Antibody variants against 5-carboxymethyl-2-hydroxymuconate isomerase

This site on 5-carboxymethyl-2-hydroxymuconate isomerase from Streptomycetaceae mixes two kinds of chemistry. Its helices and neighboring loops display nonpolar patches, which tend to shed water, beside charged and polar groups, which are costly to bury without a partner. The binder, an antibody Fv, must accommodate both. Every structure and effect on binding here is a computational prediction, presumably a sensible estimate but never a measurement.

Target sequence: MPHLTVEYSANTAGSFDPRSLAEDLHQAVVTIAGGRAGGCKTRFVRQDEVYIADGSPHYAMVHLEIALLSGRTAETKRALSAAAIDLLRRHVAPMPRFEVQCSVDIRDLDGDAYARHDEPRTEQ

Starting design: VH: QVQLVQSGAEVKKPGASVKVSCKGSGYTLTIFLIHWVRQAPGQRLEWIGEIVFLIGATKYNQKFKGRVTLTVDISASTAYMELSSLRSEDTAVYYCARMRFNSRKDTLEVIWGQGTLVTVSS VL: DVVMTQSPLSLPVTPGEPASISCRSSQSLDDYLGNTNLNWYLQKPGQSPQLLIYGASNRASGVPDRFSGSGSGTDFTLKISRVEAEDVGVYYCMQTLEVPHTFGQGTKVEIK

Predicted starting complex, target first:
Amino acid sequence: MPHLTVEYSANTAGSFDPRSLAEDLHQAVVTIAGGRAGGCKTRFVRQDEVYIADGSPHYAMVHLEIALLSGRTAETKRALSAAAIDLLRRHVAPMPRFEVQCSVDIRDLDGDAYARHDEPRTEQ
Amino acid sequence: QVQLVQSGAEVKKPGASVKVSCKGSGYTLTIFLIHWVRQAPGQRLEWIGEIVFLIGATKYNQKFKGRVTLTVDISASTAYMELSSLRSEDTAVYYCARMRFNSRKDTLEVIWGQGTLVTVSS
Amino acid sequence: DVVMTQSPLSLPVTPGEPASISCRSSQSLDDYLGNTNLNWYLQKPGQSPQLLIYGASNRASGVPDRFSGSGSGTDFTLKISRVEAEDVGVYYCMQTLEVPHTFGQGTKVEIK
């Protein structure tokens, strides 16, 4: 049930491996915040048009949102965001022509309003 | 395959310190837990603490009240447990265990080191 | 600390027969996420412990299906449907809900 969204500016495309990053992010969520790894879903959203600060083309961004069922402590969320920002820093290759701005936000999902349904795989 | 190799047996006098290493091989740098557990002769397993590899976050059994320090050396793929102010009742086999959830197999994986005998005697 | 109590402490078995080990905790091991924070380990003679069951009922990778775990709240059971000679050793339950994590006394399973 954790939902992860990596939103990145087009000028960072190719600077990280999405699959490798998602695997590490799922481990961080399970290890630090609990829950099942099989419930983690990460999506990557490329942004072709961005305006950062004064609009200079040397700015770049990678923003991660992690949405979790409510009930974790503030300390757990801080630990998760610290781990996640460290993972972004490790995965994004150096880009000396750009100022790459990375950020992480942890959001609560309202457990009373959250619904899901999984359709089982019936064929190989 | 992931293996954990611990440092060799140690004999110490009361009041000394011991530092046990736990070196991993066959795994990539990622987030997982390293647990430390001991077993005195003829006794049950006892949890000492854990450290989140890569991040360095720790949790300790308060029984050890600051006598234990868990650290990692990420570049060496090695975790350490240091126990200070040794007493005779600290004589035990000390184990490290790597705990990681495998999302592809939807299973918890635990790999144990071979154990390190620490003997504290005068 | 959460106290874990196993019974029996000694369990002589005949190969081919079923075996059952009980574990009780001093407080519920269920958490608000719906997990049950109870693991079972086997320590064979002269070896490091190995994980058998996690989350009260999930078999770890490579563990034969003759091992099964059940229970929630404060009462848990490990069952071996047909004991084999290789199953001898000391079985421990362990709670992972609270720090410090704590083990039961152990149940020594041996061939009679």

Numbering is sequential along each chain and follows no antibody scheme. Each variant is built from and compared with the baseline, the best design so far.

How do heavy-chain isoleucine 31 to valine, heavy-chain serine 103 to phenylalanine and light-chain leucine 33 to phenylalanine look for binding? The isoleucine, in CDR-H1, touches target Ala28, Thr31 and Leu87; the serine, in CDR-H3, grazes target Gln27 and Ala37; the leucine, in CDR-L1, meets target Arg72. Very promising: predicted binding improves greatly, and this becomes the baseline. Heavy-chain Val31 trades target Leu87 for Ile32, heavy-chain Phe103 covers target His26, Gln27, Val30 and Ala37, and light-chain Phe33 adds target Gly71. The extra burial probably outweighs a lost salt bridge between heavy-chain Arg104 and target Glu23, though this variant cannot apportion the credit.

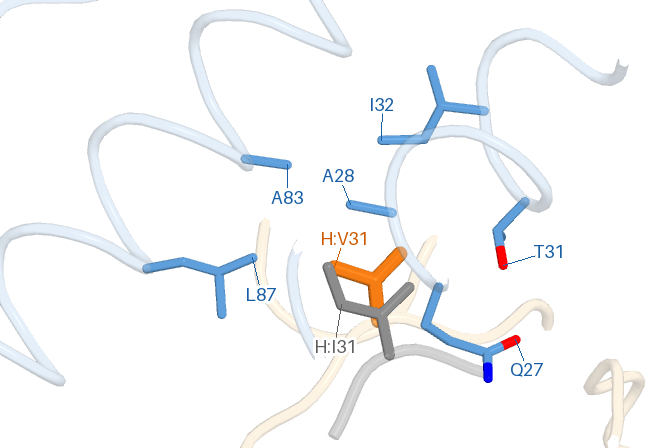
Heavy-chain isoleucine 31 (gray) to valine (orange), with target residues including Ala28, Thr31, Ile32 and Leu87 in blue. Here and below, any dashes link polar atoms that lie close in one sampled model; the discussion ignores those that don't recur across predictions.

Does heavy-chain valine 31 to tryptophan tend to improve or spoil binding? The valine rests against target Ala28, Thr31 and Ile32. The replacement is predicted to spoil binding badly, so the baseline stays. Tryptophan loses target Thr31 while reaching Asp24, Gln27, Ala83 and Leu87. Wider contact need not mean better fit, and the large ring may crowd the helices.

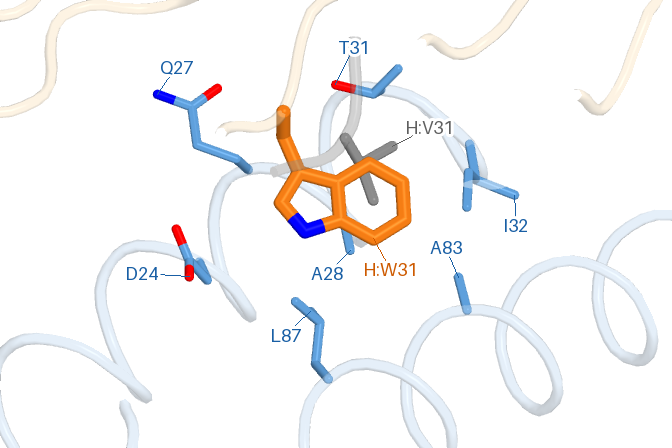
Heavy-chain valine 31 to tryptophan, near target Asp24, Gln27, Ala28, Ile32 and Leu87.

Does heavy-chain threonine 30 to glutamate strengthen binding? This CDR-H1 threonine hydrogen-bonds to target Asp24. No, modelled binding stays about the same, and threonine remains. Glutamate gives up the bond and only brushes target Gln27, while heavy-chain Ile55 gains target Ala82 and light-chain Phe33 gains target Ser70. Either the bond is worth little or these gains offset it.

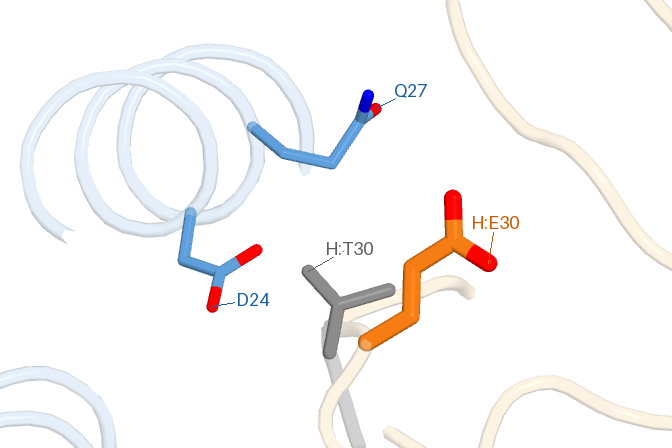
Heavy-chain threonine 30 to glutamate, with target Asp24 and Gln27.

How does heavy-chain threonine 30 to leucine look, replacing the same partner of target Asp24? Promising: computed binding improves, making this the baseline. The leucine merely skims target Arg90, but heavy-chain Val31 exchanges target Ile32 for Leu87, and heavy-chain Leu54 gains target Ala83 and Asp86. The benefit may therefore be indirect, through better seating of nearby side chains.

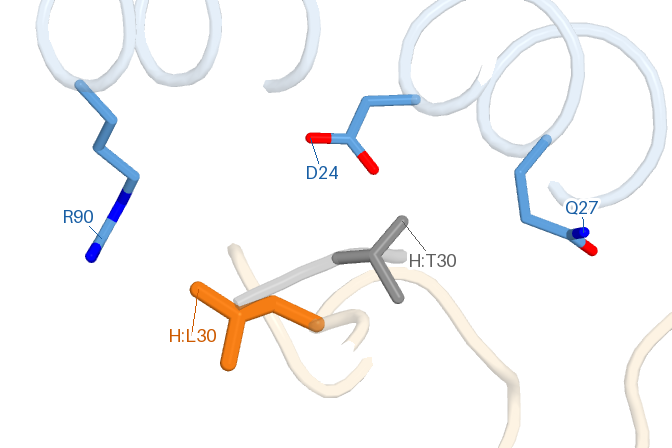
Heavy-chain threonine 30 to leucine, with target Asp24, Gln27 and Arg90.

Do heavy-chain valine 31 to leucine, heavy-chain leucine 54 to tyrosine and light-chain phenylalanine 33 to glutamate improve or spoil binding? The valine now touches target Gln27, Ala28, Thr31 and Leu87; the CDR-H2 leucine touches target Ala83, Asp86, Leu87 and Arg90; the phenylalanine lies along the target loop from Leu69 to Arg72. Together they are expected to spoil it, and none is kept. Heavy-chain Leu31 retains only target Ala28, and light-chain Glu33 only target Leu69. Heavy-chain Tyr54 hydrogen-bonds to target Arg90 but leaves Ala83 and Leu87. Lost nonpolar contact is a likely cause, with no single replacement clearly to blame.

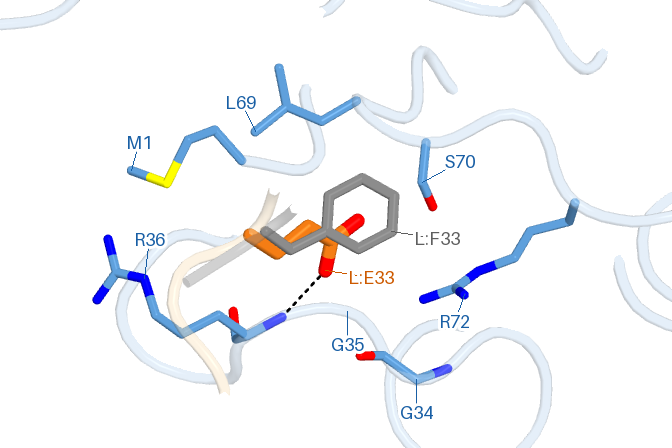
Light-chain phenylalanine 33 to glutamate, with the old binder laid onto the new pose near target Leu69, Ser70 and Arg72.

Do heavy-chain leucine 29 to histidine, heavy-chain leucine 33 to tyrosine and light-chain tyrosine 32 to serine strengthen binding? In CDR-H1, Leu29 has no steady partner and Leu33 touches target Thr31, while the CDR-L1 tyrosine grazes target Ser70 and Gly111. No, predicted binding is much the same, and the baseline stands. Heavy-chain His29 hydrogen-bonds to target Asp24, heavy-chain Tyr33 adds a bond to the backbone of target Thr31, and light-chain Ser32 makes no lasting contact. The new bonds may only repay the cost of taking polar groups out of water, or opposing effects may cancel.

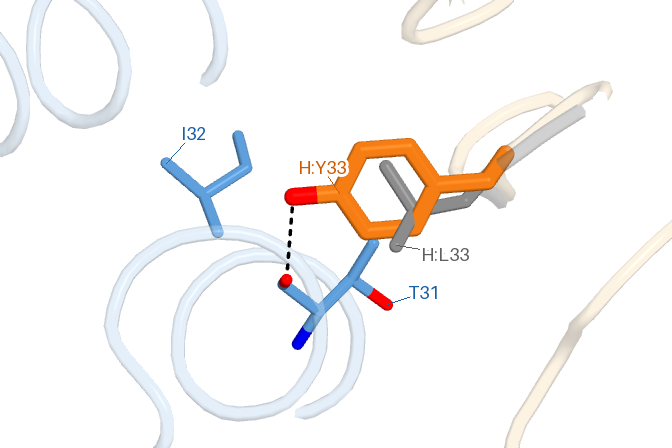
Heavy-chain leucine 33 to tyrosine, with target Thr31 and Ile32.

How do heavy-chain valine 31 to threonine, heavy-chain phenylalanine 101 to histidine and light-chain tyrosine 32 to histidine look? The valine contacts target Gln27, Ala28, Thr31 and Leu87, and the tyrosine skims target Ser70 and Gly111. The CDR-H3 phenylalanine touches target Val30 and Ala37, with its backbone hydrogen-bonded to target Gln27. Unremarkable: computed binding is about unchanged, and none is carried forward. Heavy-chain Thr31 keeps similar neighbors and forms a backbone hydrogen bond with target Thr31, heavy-chain His101 preserves the old contacts, and light-chain His32 meets target Gly71. Broadly similar shapes probably preserve the fit.

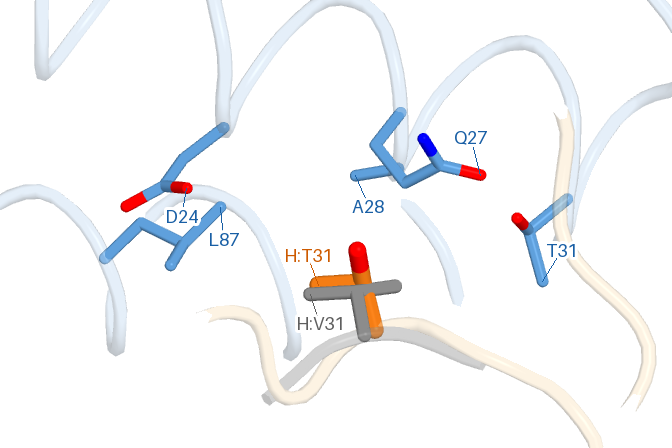
Heavy-chain valine 31 to threonine, near target Gln27, Ala28, Thr31 and Leu87.

Would heavy-chain arginine 100 to asparagine, heavy-chain phenylalanine 103 to tyrosine and light-chain phenylalanine 33 to serine improve or spoil binding? The CDR-H3 arginine leans on target Gln27, heavy-chain Phe103 covers target His26, Gln27, Val30 and Ala37, and light-chain Phe33 lines target Leu69 to Arg72. They spoil it in the prediction, so the baseline holds. Asparagine hydrogen-bonds to target Gln27, but tyrosine touches only target Glu23 and Ala37, and serine makes just glancing contacts. Losing both aromatic fits plausibly outweighs some added CDR-H1 contact, although the effects cannot be separated.

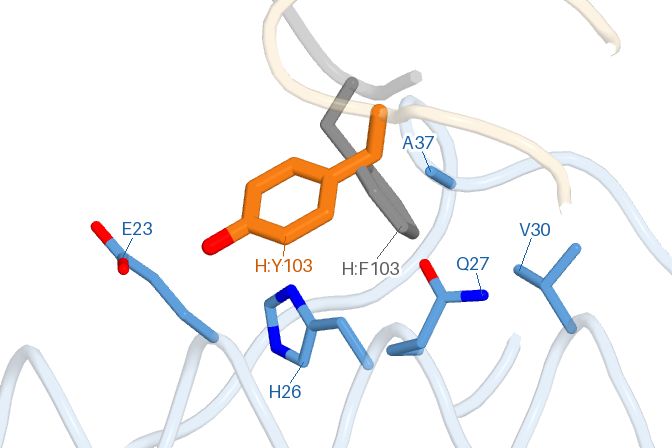
Heavy-chain phenylalanine 103 to tyrosine, with target Glu23, His26, Gln27, Val30 and Ala37.

Does heavy-chain leucine 29 to serine strengthen binding? The leucine has no consistent contact with the target. Yes, predicted binding strengthens greatly, and this becomes the baseline. Serine hydrogen-bonds to target Asp24, and heavy-chain Val31 shifts from target Thr31 to Asp24. Histidine also bonded to this aspartate, in a combined variant with no net gain, so serine's small size may matter too, perhaps by letting the loop settle.

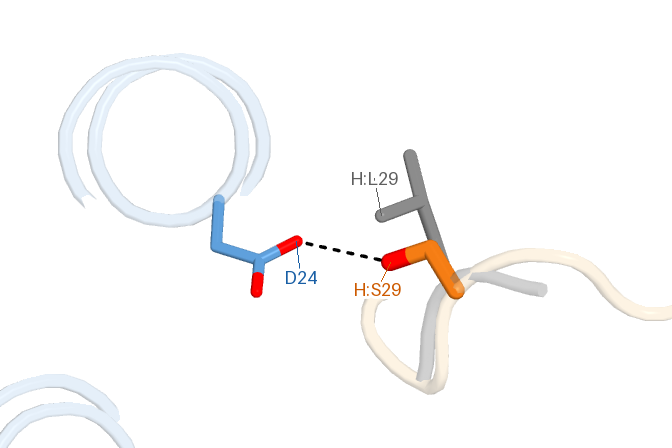
Heavy-chain leucine 29 to serine, with target Asp24.

How does heavy-chain phenylalanine 101 to tyrosine look? The phenylalanine touches target Val30 and Ala37, and its backbone bonds to target Gln27. Unremarkable: modelled binding hardly moves, and phenylalanine stays. Tyrosine makes the same contacts, as histidine did, suggesting that several flat rings can serve alongside the backbone bond.

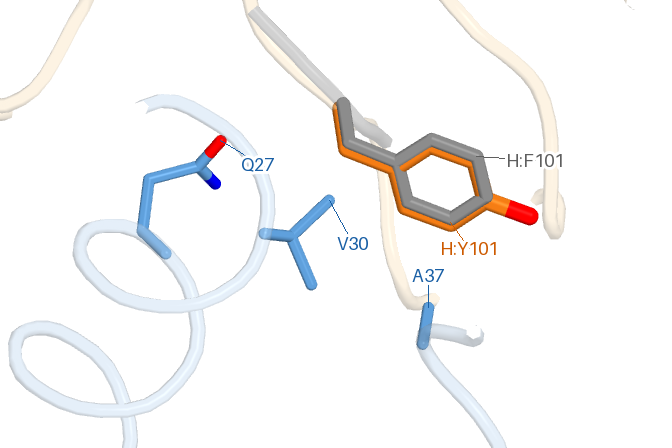
Heavy-chain phenylalanine 101 to tyrosine, with target Gln27, Val30 and Ala37.

Does heavy-chain isoleucine 55 to tyrosine tend to improve or spoil binding? This CDR-H2 isoleucine sits on target Ala79, Ala82 and Ala83. It is predicted to spoil binding severely and is dropped. Tyrosine loses target Ala79, heavy-chain Leu54 loses target Ala83 and Asp86, and heavy-chain Phe101 loses target Val30. Alanines allow a close approach to a helix, and the long ring probably wedges the surfaces apart.

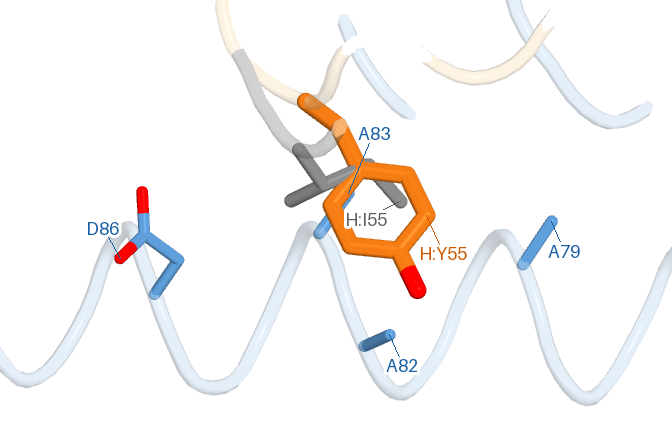
Heavy-chain isoleucine 55 to tyrosine, with target Ala79, Ala82, Ala83 and Asp86.

Does heavy-chain leucine 54 to phenylalanine strengthen binding? The leucine nestles among target Ala83, Asp86, Leu87 and Arg90. No, computed binding gets weaker, and leucine is retained. The ring loses target Arg90, while heavy-chain Val31 loses target Asp24 and Leu87. Both side chains are nonpolar, so shape is the likelier problem.

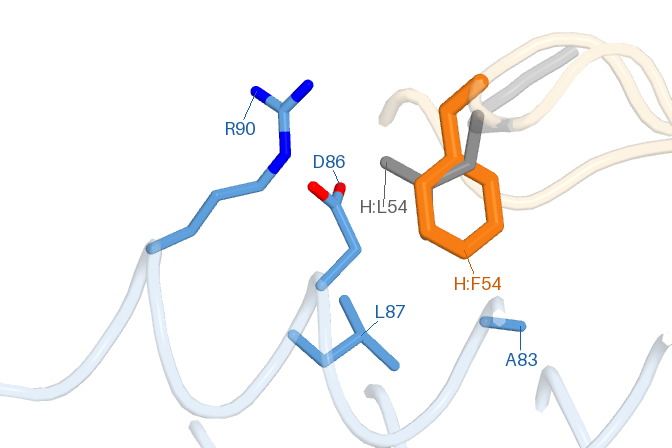
Heavy-chain leucine 54 to phenylalanine, with target Ala83, Asp86, Leu87 and Arg90.

How does heavy-chain leucine 54 to lysine look, starting from the same contacts with target Ala83, Asp86, Leu87 and Arg90? Very poor: predicted binding deteriorates sharply, and the baseline is unchanged. Lysine forms a salt bridge with target Asp24 but brings its positive charge near Arg90 and abandons Ala83 and Asp86. Heavy-chain Ile55 also loses target Ala79 and Ala82. Repulsion and looser packing seem to cost more than the bridge returns.

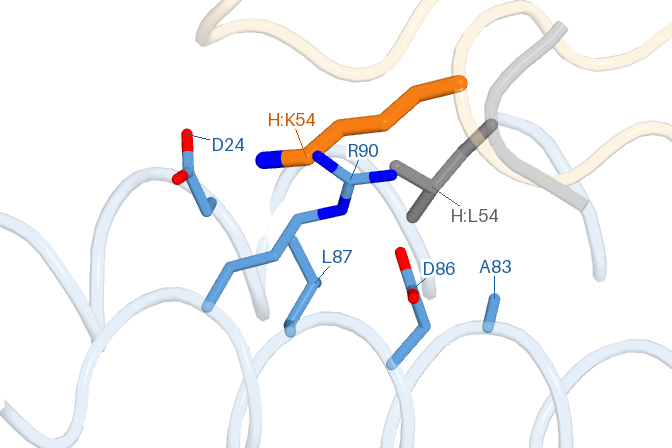
Heavy-chain leucine 54 to lysine, near target Asp24, Ala83, Leu87 and Arg90.

Does heavy-chain phenylalanine 103 to serine improve or spoil binding? The ring spans target His26, Gln27, Val30 and Ala37. The replacement is expected to spoil binding badly, so phenylalanine stays. Serine scarcely reaches target Gln27 and Ala37, and heavy-chain Val31 loses target Asp24, although heavy-chain Arg104 regains its salt bridge with target Glu23. This isolated reversal suggests that the ring supplies an important share of the first variant's gain.

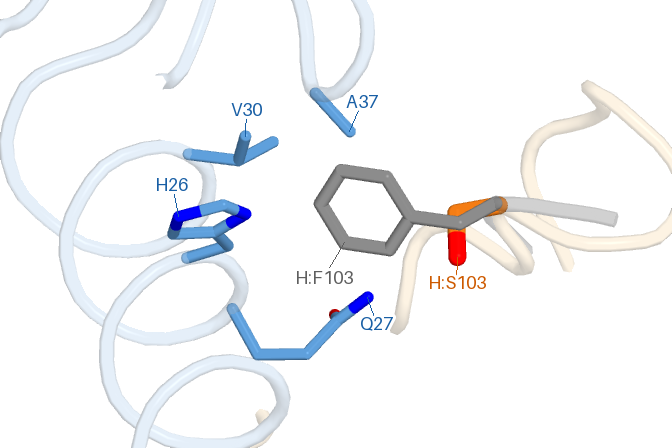
Heavy-chain phenylalanine 103 to serine, with target His26, Gln27, Val30 and Ala37.

The best design overall carries heavy-chain Ser29, Leu30, Val31 and Phe103 with light-chain Phe33. It is predicted to bind far better than the starting design, and its interface is modelled with confidence.

Final design: VH: QVQLVQSGAEVKKPGASVKVSCKGSGYTSLVFLIHWVRQAPGQRLEWIGEIVFLIGATKYNQKFKGRVTLTVDISASTAYMELSSLRSEDTAVYYCARMRFNFRKDTLEVIWGQGTLVTVSS VL: DVVMTQSPLSLPVTPGEPASISCRSSQSLDDYFGNTNLNWYLQKPGQSPQLLIYGASNRASGVPDRFSGSGSGTDFTLKISRVEAEDVGVYYCMQTLEVPHTFGQGTKVEIK

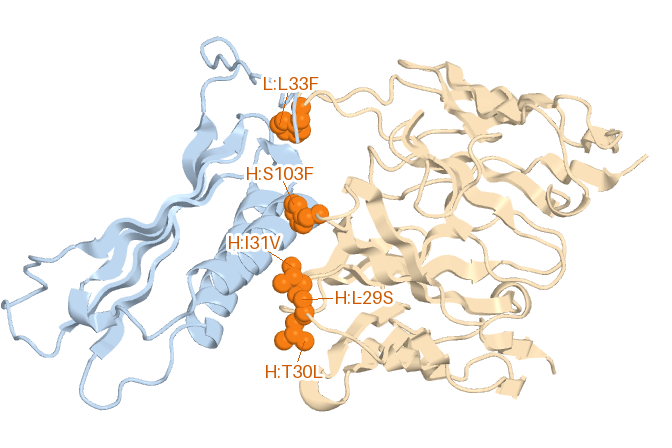
The final complex, with the target pale blue, the binder pale orange and side chains that differ from the start as orange spheres.

The predictions favor closely fitted nonpolar side chains on this target's helices. The clearest preferences are heavy-chain Phe103 over target His26, Gln27, Val30 and Ala37, and branched aliphatic residues at heavy-chain positions 54 and 55 against the target stretch from Ala79 to Arg90. They also favor a compact residue at heavy-chain position 31, a small hydrogen-bond donor at heavy-chain position 29 facing target Asp24, and leucine between them. Heavy-chain position 101 accepts several rings while its backbone bonds to target Gln27. Light-chain Phe33 appears to suit the target loop from Leu69 to Arg72, though it is never varied alone.

The predictions disfavor bulky rings at heavy-chain positions 31, 54 and 55, a positive charge beside target Arg90, and giving up well-fitted nonpolar contact to gain a salt bridge or hydrogen bond.